The antibody Fv studied here covers a surface of strands, loops and a short stretch of helix on the transcriptional regulator MraZ from Solirubrobacterales. This surface mixes basic, acidic and nonpolar side chains. All structures and outcomes below are computed predictions, untested by experiment.

Target: MAFTGTFEHNLDTKNRLTIPSKFRADLSKGVYLSRAVEKVISLYPAETYTAMADQALAGFTNPLSAQARETRRLIYGTALETELDSAGRVMLTPRFLEHAGIGREVVITGVGDCLEIWDRSAWADYDTDLTQRAPELTESLGHTS

Starting Fv: VH: QVQLQESGPGLVKPSETLSLTCTVSGFSVRLRFLHWVRQAPGKGLEWLGVIYNGEFKNYNTPFTSRLTISVDTSKNQFSLKLSSVTAADTAVYYCAREKDDIFEHWGQGTLVTVSS VL: EIVLTQSPDFQSVTPKEKVTITCRASQSVEGDLHWYQQKPDQSPKLLIKHVSQLYSGIPSRFSGSGSGTDFTLTINSLEAEDAATYYCQQGLDWPATFGQGTKLEIK

Predicted complex (target, then binder):
Amino acid sequence: MAFTGTFEHNLDTKNRLTIPSKFRADLSKGVYLSRAVEKVISLYPAETYTAMADQALAGFTNPLSAQARETRRLIYGTALETELDSAGRVMLTPRFLEHAGIGREVVITGVGDCLEIWDRSAWADYDTDLTQRAPELTESLGHTS
Amino acid sequence: QVQLQESGPGLVKPSETLSLTCTVSGFSVRLRFLHWVRQAPGKGLEWLGVIYNGEFKNYNTPFTSRLTISVDTSKNQFSLKLSSVTAADTAVYYCAREKDDIFEHWGQGTLVTVSS
Amino acid sequence: EIVLTQSPDFQSVTPKEKVTITCRASQSVEGDLHWYQQKPDQSPKLLIKHVSQLYSGIPSRFSGSGSGTDFTLTINSLEAEDAATYYCQQGLDWPATFGQGTKLEIK
Repeated sequence: MAFTGTFEHNLDTKNRLTIPSKFRADLSKGVYLSRAVEKVISLYPAETYTAMADQALAGFTNPLSAQARETRRLIYGTALETELDSAGRVMLTPRFLEHAGIGREVVITGVGDCLEIWDRSAWADYDTDLTQRAPELTESLGHTS
Repeated sequence: QVQLQESGPGLVKPSETLSLTCTVSGFSVRLRFLHWVRQAPGKGLEWLGVIYNGEFKNYNTPFTSRLTISVDTSKNQFSLKLSSVTAADTAVYYCAREKDDIFEHWGQGTLVTVSS
Repeated sequence: EIVLTQSPDFQSVTPKEKVTITCRASQSVEGDLHWYQQKPDQSPKLLIKHVSQLYSGIPSRFSGSGSGTDFTLTINSLEAEDAATYYCQQGLDWPATFGQGTKLEIK
């Protein structure tokens, strides 16, 4: 199902993040952590990530082109295959924490196909800016021409 | 089922590097927290370090300058190297798999003696 | 580093007696406290996870209790095969640490 909602949480002493219980079934068959875009960590169901990767790479006429190879490196080189533990936790490794600027306090937000994990302060700044821009963004989405 | 087995030389000379390998079956070394723990004769258990996904490592403070833990996914093995050994490093060395903060599965252990 | 101190270090015990081993942590471990049994020339074996959860295949005469910094392993009606060294371990933080061990011998 679609991932929705916003949740505040803290990492534990081993940098593990407890995933909200309502999402654990959809993440039970493995997950990918991704640091490909923005200063956030994306968390995908493994099936969803591989499907997205296949779709992105299918757009290249020449799969050996420099652009195709760079896209493969971005998609797979920035991703970590992992799984939830029996308590529904996932460890955020140092490379991912550094990418997202996360110390301990996070926000988990659903964005449809995945969860995003933000540093809490960074989310507060972003959410304030997004809220102020919401009328313009909503008007843009309603524009059909 | 899940099995871990330590292997390596049982005798190492002082100042040299102790090198051990843990061969595992029933799971992939890539997706588990994998540990080394040692036990000097007649003494308690001493945690050495952990590796996860071939990237994350954490070593017990006294060993940070001498210890290397690594993984070989093609052989489904992970290894320990301890440099500049002394007689104080004589111990039984165990590899162990962790899940949920506990060591559910242990190897049989291998005695390494540091002696000239 | 979280230090675990067990008591006693050694106890000589008679079969069928109740045995109590304590583990005190230098700071709260929040229930991330586990117990292992080690017999001579064997690797440690998990007995109890997360304070009080008996591991699969472990006899019901073993039980665990406690919270925060103070934990207890109890053997109700000791059997001869329980002669071993017992360790507590915390998993709250790295480094993982063990108590110094409690050796039980049969009188």

Numbering runs sequentially along each chain. Each mutant is compared with the parent sequence, meaning the best design so far.

## Mutant 1

Is predicted binding enhanced by heavy N53K with heavy F56Y?

Result: No, it is greatly diminished, and the parent sequence stays. In the parent, heavy N53 rests against target L80 and hydrogen-bonds to the backbone of target E81, while heavy F56 covers target M91 and P94. The mutant cannot be placed reliably. Lysine may be too long for that backbone bond, or tyrosine's hydroxyl may suit the nonpolar patch poorly.

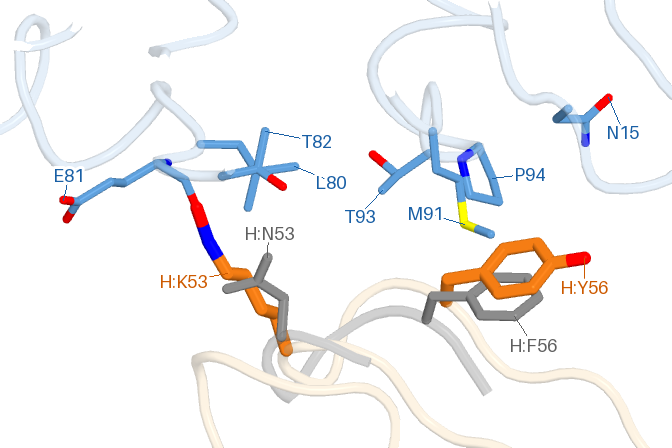
Heavy N53K and F56Y near target L80, E81, M91 and P94, with old side chains gray, new ones orange and target residues blue. Dashes in these pictures mark polar contacts in a single prediction; the text goes by what most predictions agree on, which may be fewer bonds.

## Mutant 2

How should heavy L31I with heavy D101K rank against the parent sequence in predicted binding?

Result: Far below it, so neither mutation is kept. Heavy L31 lies against target E81, and heavy D101 forms salt bridges with target K14 and R16. No dependable pose emerges for the mutant. A lysine facing those positive charges plausibly repels them, although the isoleucine may also contribute.

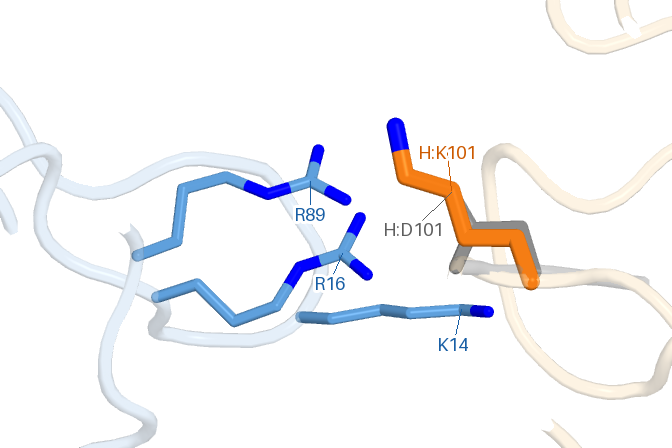
Heavy D101K laid onto the parent's pose, beside target K14, R16 and R89.

## Mutant 3

Which direction does modelled affinity move with heavy D101W and light W94D?

Result: Sharply downward, and both are dropped. The mutations remove the heavy carboxylate that pairs with target K14 and R16 and the light ring that lies against K14. The new binding mode is uncertain, but an acid at light 94 apparently cannot make up for these losses.

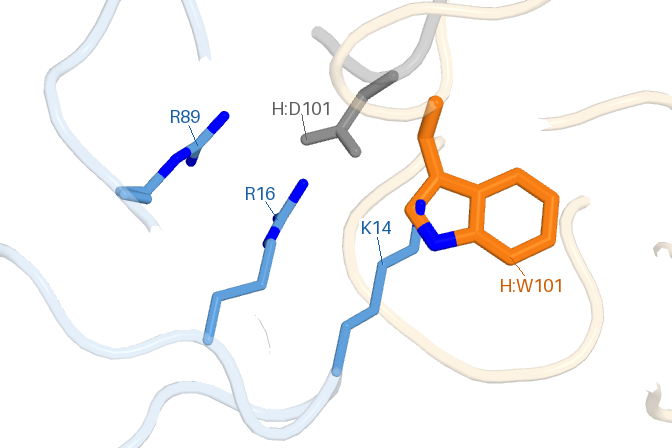
Heavy D101W laid onto the parent's pose, beside target K14, R16 and R89.

## Mutant 4

Is there any predicted binding penalty from heavy N58K with light D32N?

Result: None; they bring a bonus and join the parent sequence. Neither position touches the target consistently, before or after, so the contacts do not explain the gain.

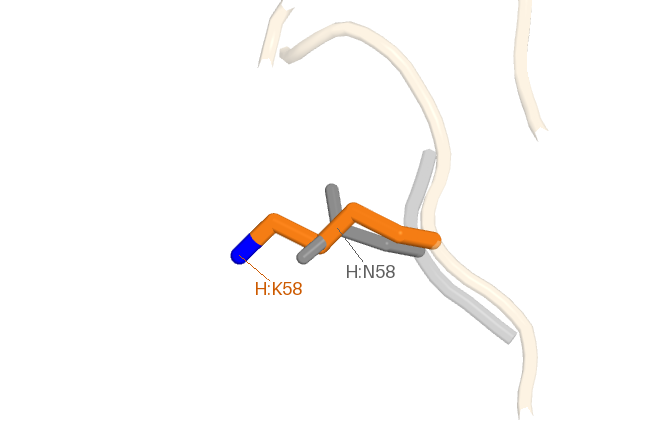
Heavy N58K, with no target residue close enough to draw.

## Mutant 5

Is computed binding enhanced by heavy L31I, heavy F33L and light W94Y?

Result: No, it is much diminished, and the parent sequence stands. In the parent, heavy L31 only grazes target E81 through E83, heavy F33 meets target M91, and light W94 spans target K14 and M91. The mutant has no trustworthy pose. Shrinking both aromatic side chains may leave the methionine poorly covered.

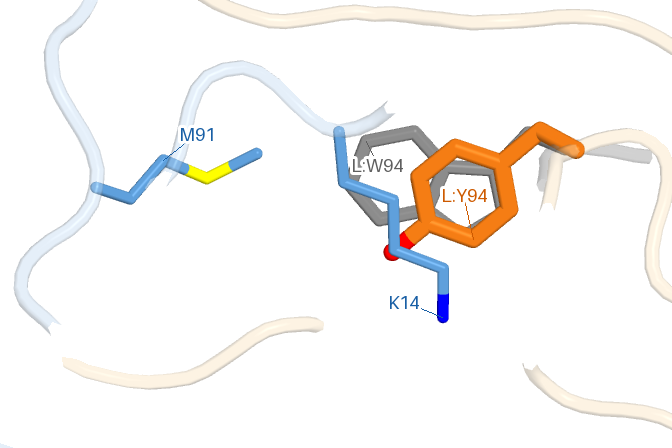
Light W94Y beside target K14 and M91.

## Mutant 6

Where should heavy F56L with heavy D100S rank in expected binding?

Result: Far below the parent sequence, which stays. Heavy F56 sits on target M91 and P94. Heavy D100 hydrogen-bonds to the side chain and backbone of target S86, despite lying near the like charge of target D85. Serine should ease that repulsion, but weaker hydrogen bonding or the missing ring may cost more. Without a reliable pose, the cause remains open.

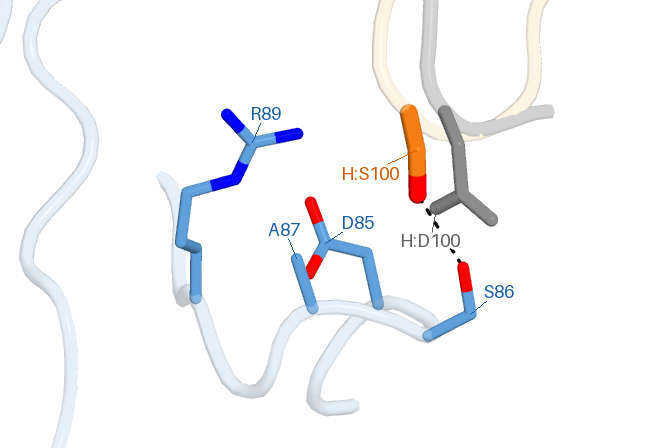
Heavy D100S near target D85, S86, A87 and R89.

## Mutant 7

Which way does predicted affinity move with heavy R32Y, D100A and D101Y?

Result: Steeply downward, so none is retained. In the parent, heavy R32 pairs with target E83, heavy D100 bonds to target S86, and heavy D101 now bridges target K14, R16 and R89. The mutant's placement is unresolved. Stripping both acids from a loop facing basic residues is a likely cause.

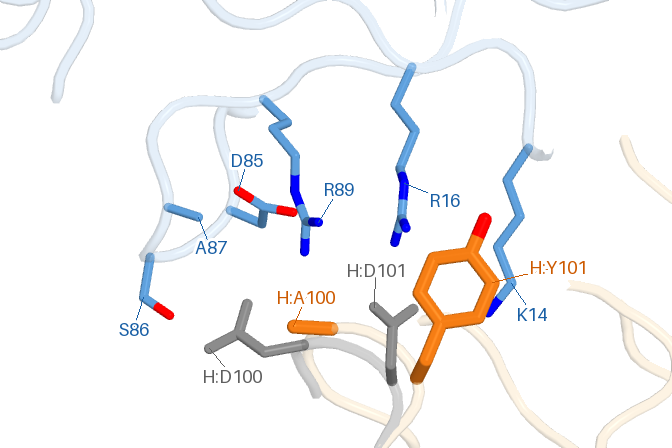
Heavy D100A and D101Y laid onto the parent's pose, near target K14, R16, D85, S86 and R89.

## Mutant 8

Is there any modelled binding penalty from heavy E55Y with light D93A?

Result: Yes, a large one, and both are discarded. Heavy E55 hydrogen-bonds to target T93, while light D93 only brushes target T13 and K14. No convincing pose is found for the mutant. A bulky tyrosine may fail to reproduce the glutamate's bond, though losing either negative charge could also matter.

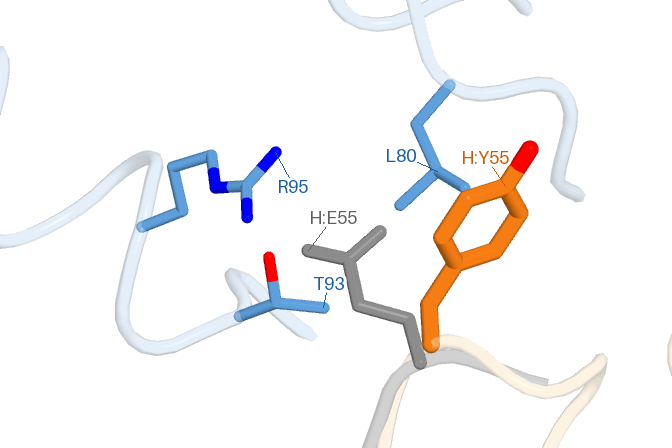
Heavy E55Y near target L80, T93 and R95.

## Mutant 9

Is predicted binding enhanced by heavy R30K, heavy F33Y and light L92Y?

Result: Yes, it is enhanced, and this becomes the parent sequence. Heavy K30 preserves the salt bridge to target E81, and heavy Y33 still lies on target M91. Light Y92 keeps its backbone hydrogen bond to target T13 and now packs against that residue too.

Elsewhere, heavy L31 settles against target T82 and E83, and heavy E55 gains a salt bridge to target R95, while heavy D100 loses its bond to the backbone of target S86. The added packing and charge pairing plausibly outweigh that loss, but no single mutation can be credited.

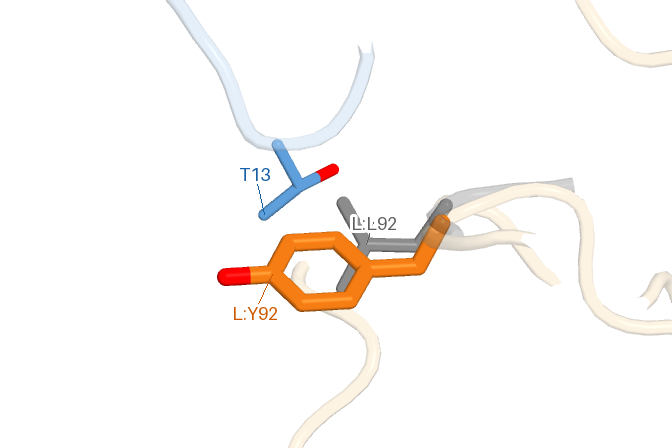
Light L92Y beside target T13.

## Mutant 10

How should heavy Y33W with heavy E98K rank against the parent sequence in computed binding?

Result: Far below it, and neither is kept. The Fv adopts a different pose. Heavy 33 leaves target M91 for target Q67, E70 and T71, and heavy 98 trades glancing contact with target K14 and R16 for a faint touch on target Q67. The larger ring may not fit the original site, or the lysine may be repelled there.

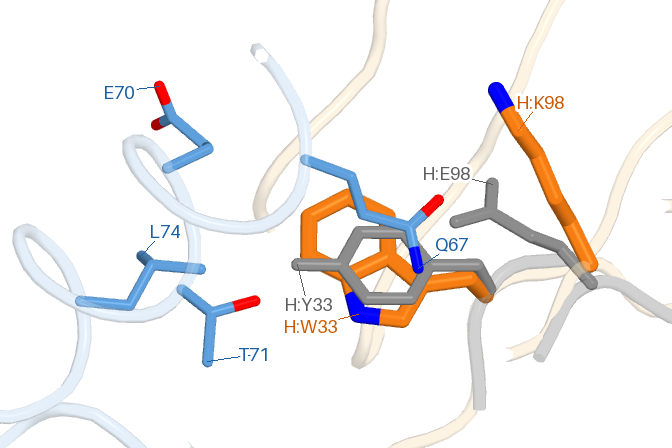
Heavy Y33W and E98K near target Q67, E70, T71 and L74, with the parent laid onto the new pose.

## Mutant 11

Which direction does expected affinity take with heavy K58H, light N32D and light Y92L?

Result: Far downward, leaving the parent sequence unchanged. Light L92 holds the backbone bond to target T13 but loses the packing. Heavy L31 slips off target T82 and E83, and heavy E55 off target L80, although heavy D100 regains its bond to the backbone of target S86. This fits a useful role for the tyrosine ring. Heavy 58 and light 32 still make no lasting contact, yet changing them mattered in mutant 4, so they may share the blame.

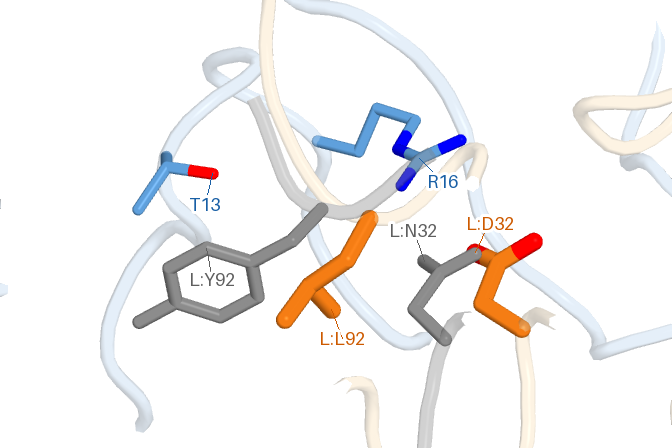
Light Y92L and N32D with target T13 and R16.

## Mutant 12

Is any binding penalty predicted for heavy K30R, heavy R32S and light W94Y?

Result: Yes, a severe one, so none carries forward. Heavy 30 and 32 lose their salt bridges to target E81 and E83, respectively. Light Y94 still meets target K14 but no longer reaches target M91. Heavy L31 also loses its packing and heavy N53 its bond to the target backbone. A new salt bridge from heavy E98 to target K14 apparently cannot offset this loosening, which cannot be pinned on one mutation.

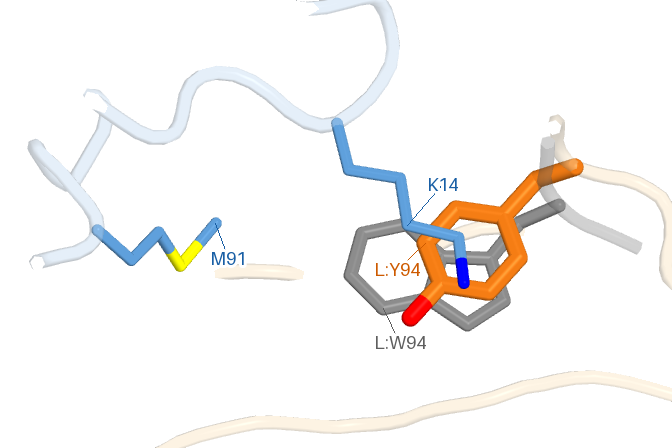
Light W94Y with target K14 and M91.

## Mutant 13

Is modelled binding enhanced by heavy R32A with heavy K57T?

Result: Yes, it is enhanced, and both enter the parent sequence. Heavy A32 gives up the salt bridge to target E83, and heavy 57 has no persistent contact in either form. The contacts do not account for the gain, but that bridge appears dispensable, so its loss alone probably does not explain mutant 12.

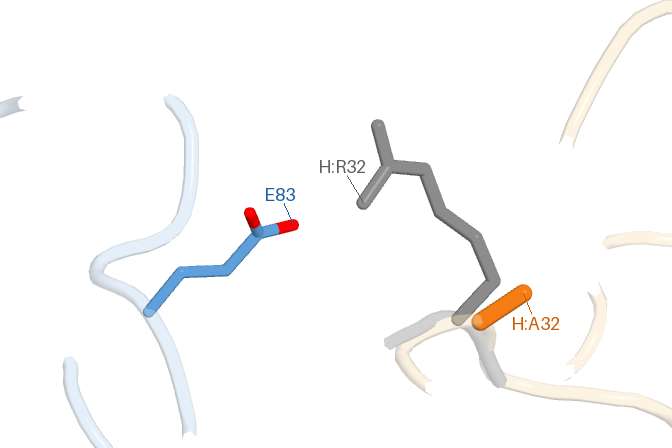
Heavy R32A beside target E83.

## Mutant 14

Where should the mutant with heavy Y33F, N53A and F56L rank in predicted binding?

Result: Below the parent sequence, which is retained. Heavy F33 still meets target M91, and heavy L56 still covers target M91 and P94. Heavy A53, however, loses the hydrogen bond to the backbone of target E81 and merely skims target L80. Heavy K30 lets go of target E81, and heavy L31 of target E83. Heavy Y52 gains packing on target T93, and heavy D100 a bond to the backbone of target S86, but the looser hold around E81 probably counts for more.

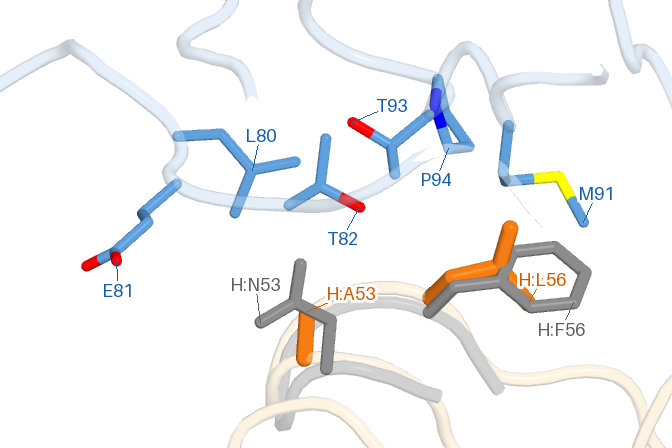
Heavy F56L and N53A near target L80, E81, M91 and P94.

## What the target wants

The best design is mutant 13, predicted to bind far better than the start. It carries heavy R30K, R32A, F33Y, K57T and N58K, plus light D32N and L92Y.

Final Fv: VH: QVQLQESGPGLVKPSETLSLTCTVSGFSVKLAYLHWVRQAPGKGLEWLGVIYNGEFTKYNTPFTSRLTISVDTSKNQFSLKLSSVTAADTAVYYCAREKDDIFEHWGQGTLVTVSS VL: EIVLTQSPDFQSVTPKEKVTITCRASQSVEGNLHWYQQKPDQSPKLLIKHVSQLYSGIPSRFSGSGSGTDFTLTINSLEAEDAATYYCQQGYDWPATFGQGTKLEIK

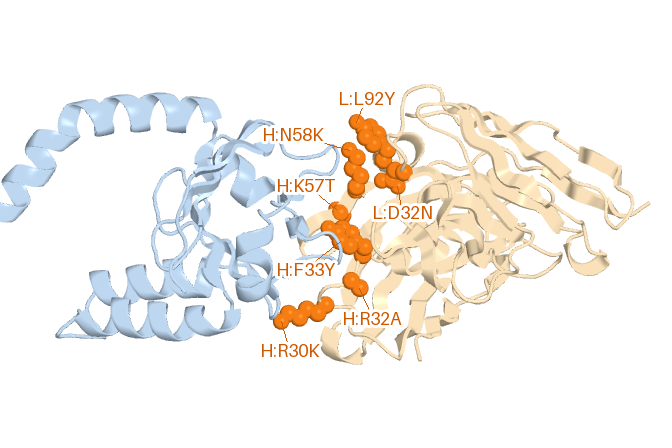
The final complex, with the target pale blue, the Fv pale orange and side chains that differ from the start as orange spheres.

Because mutations always come in groups here, individual preferences are inferences. The predictions favor acids at heavy 101, facing target K14, R16 and R89, and at heavy 55, facing target T93 and R95, with lysine at heavy 30 opposite target E81. They favor aromatic rings around target M91, supplied by heavy Y33, Y52 and F56 and light W94, and a tyrosine at light 92 against target T13. Short polar side chains, heavy N53 and D100, provide hydrogen bonds to the backbone of target E81 and to target S86, respectively. A salt bridge to target E83 appears unnecessary.

They disfavor combinations that remove acids from heavy 98, 100 or 101, resize the rings around target M91, or sacrifice the hydrogen bonds of heavy 53 and 55.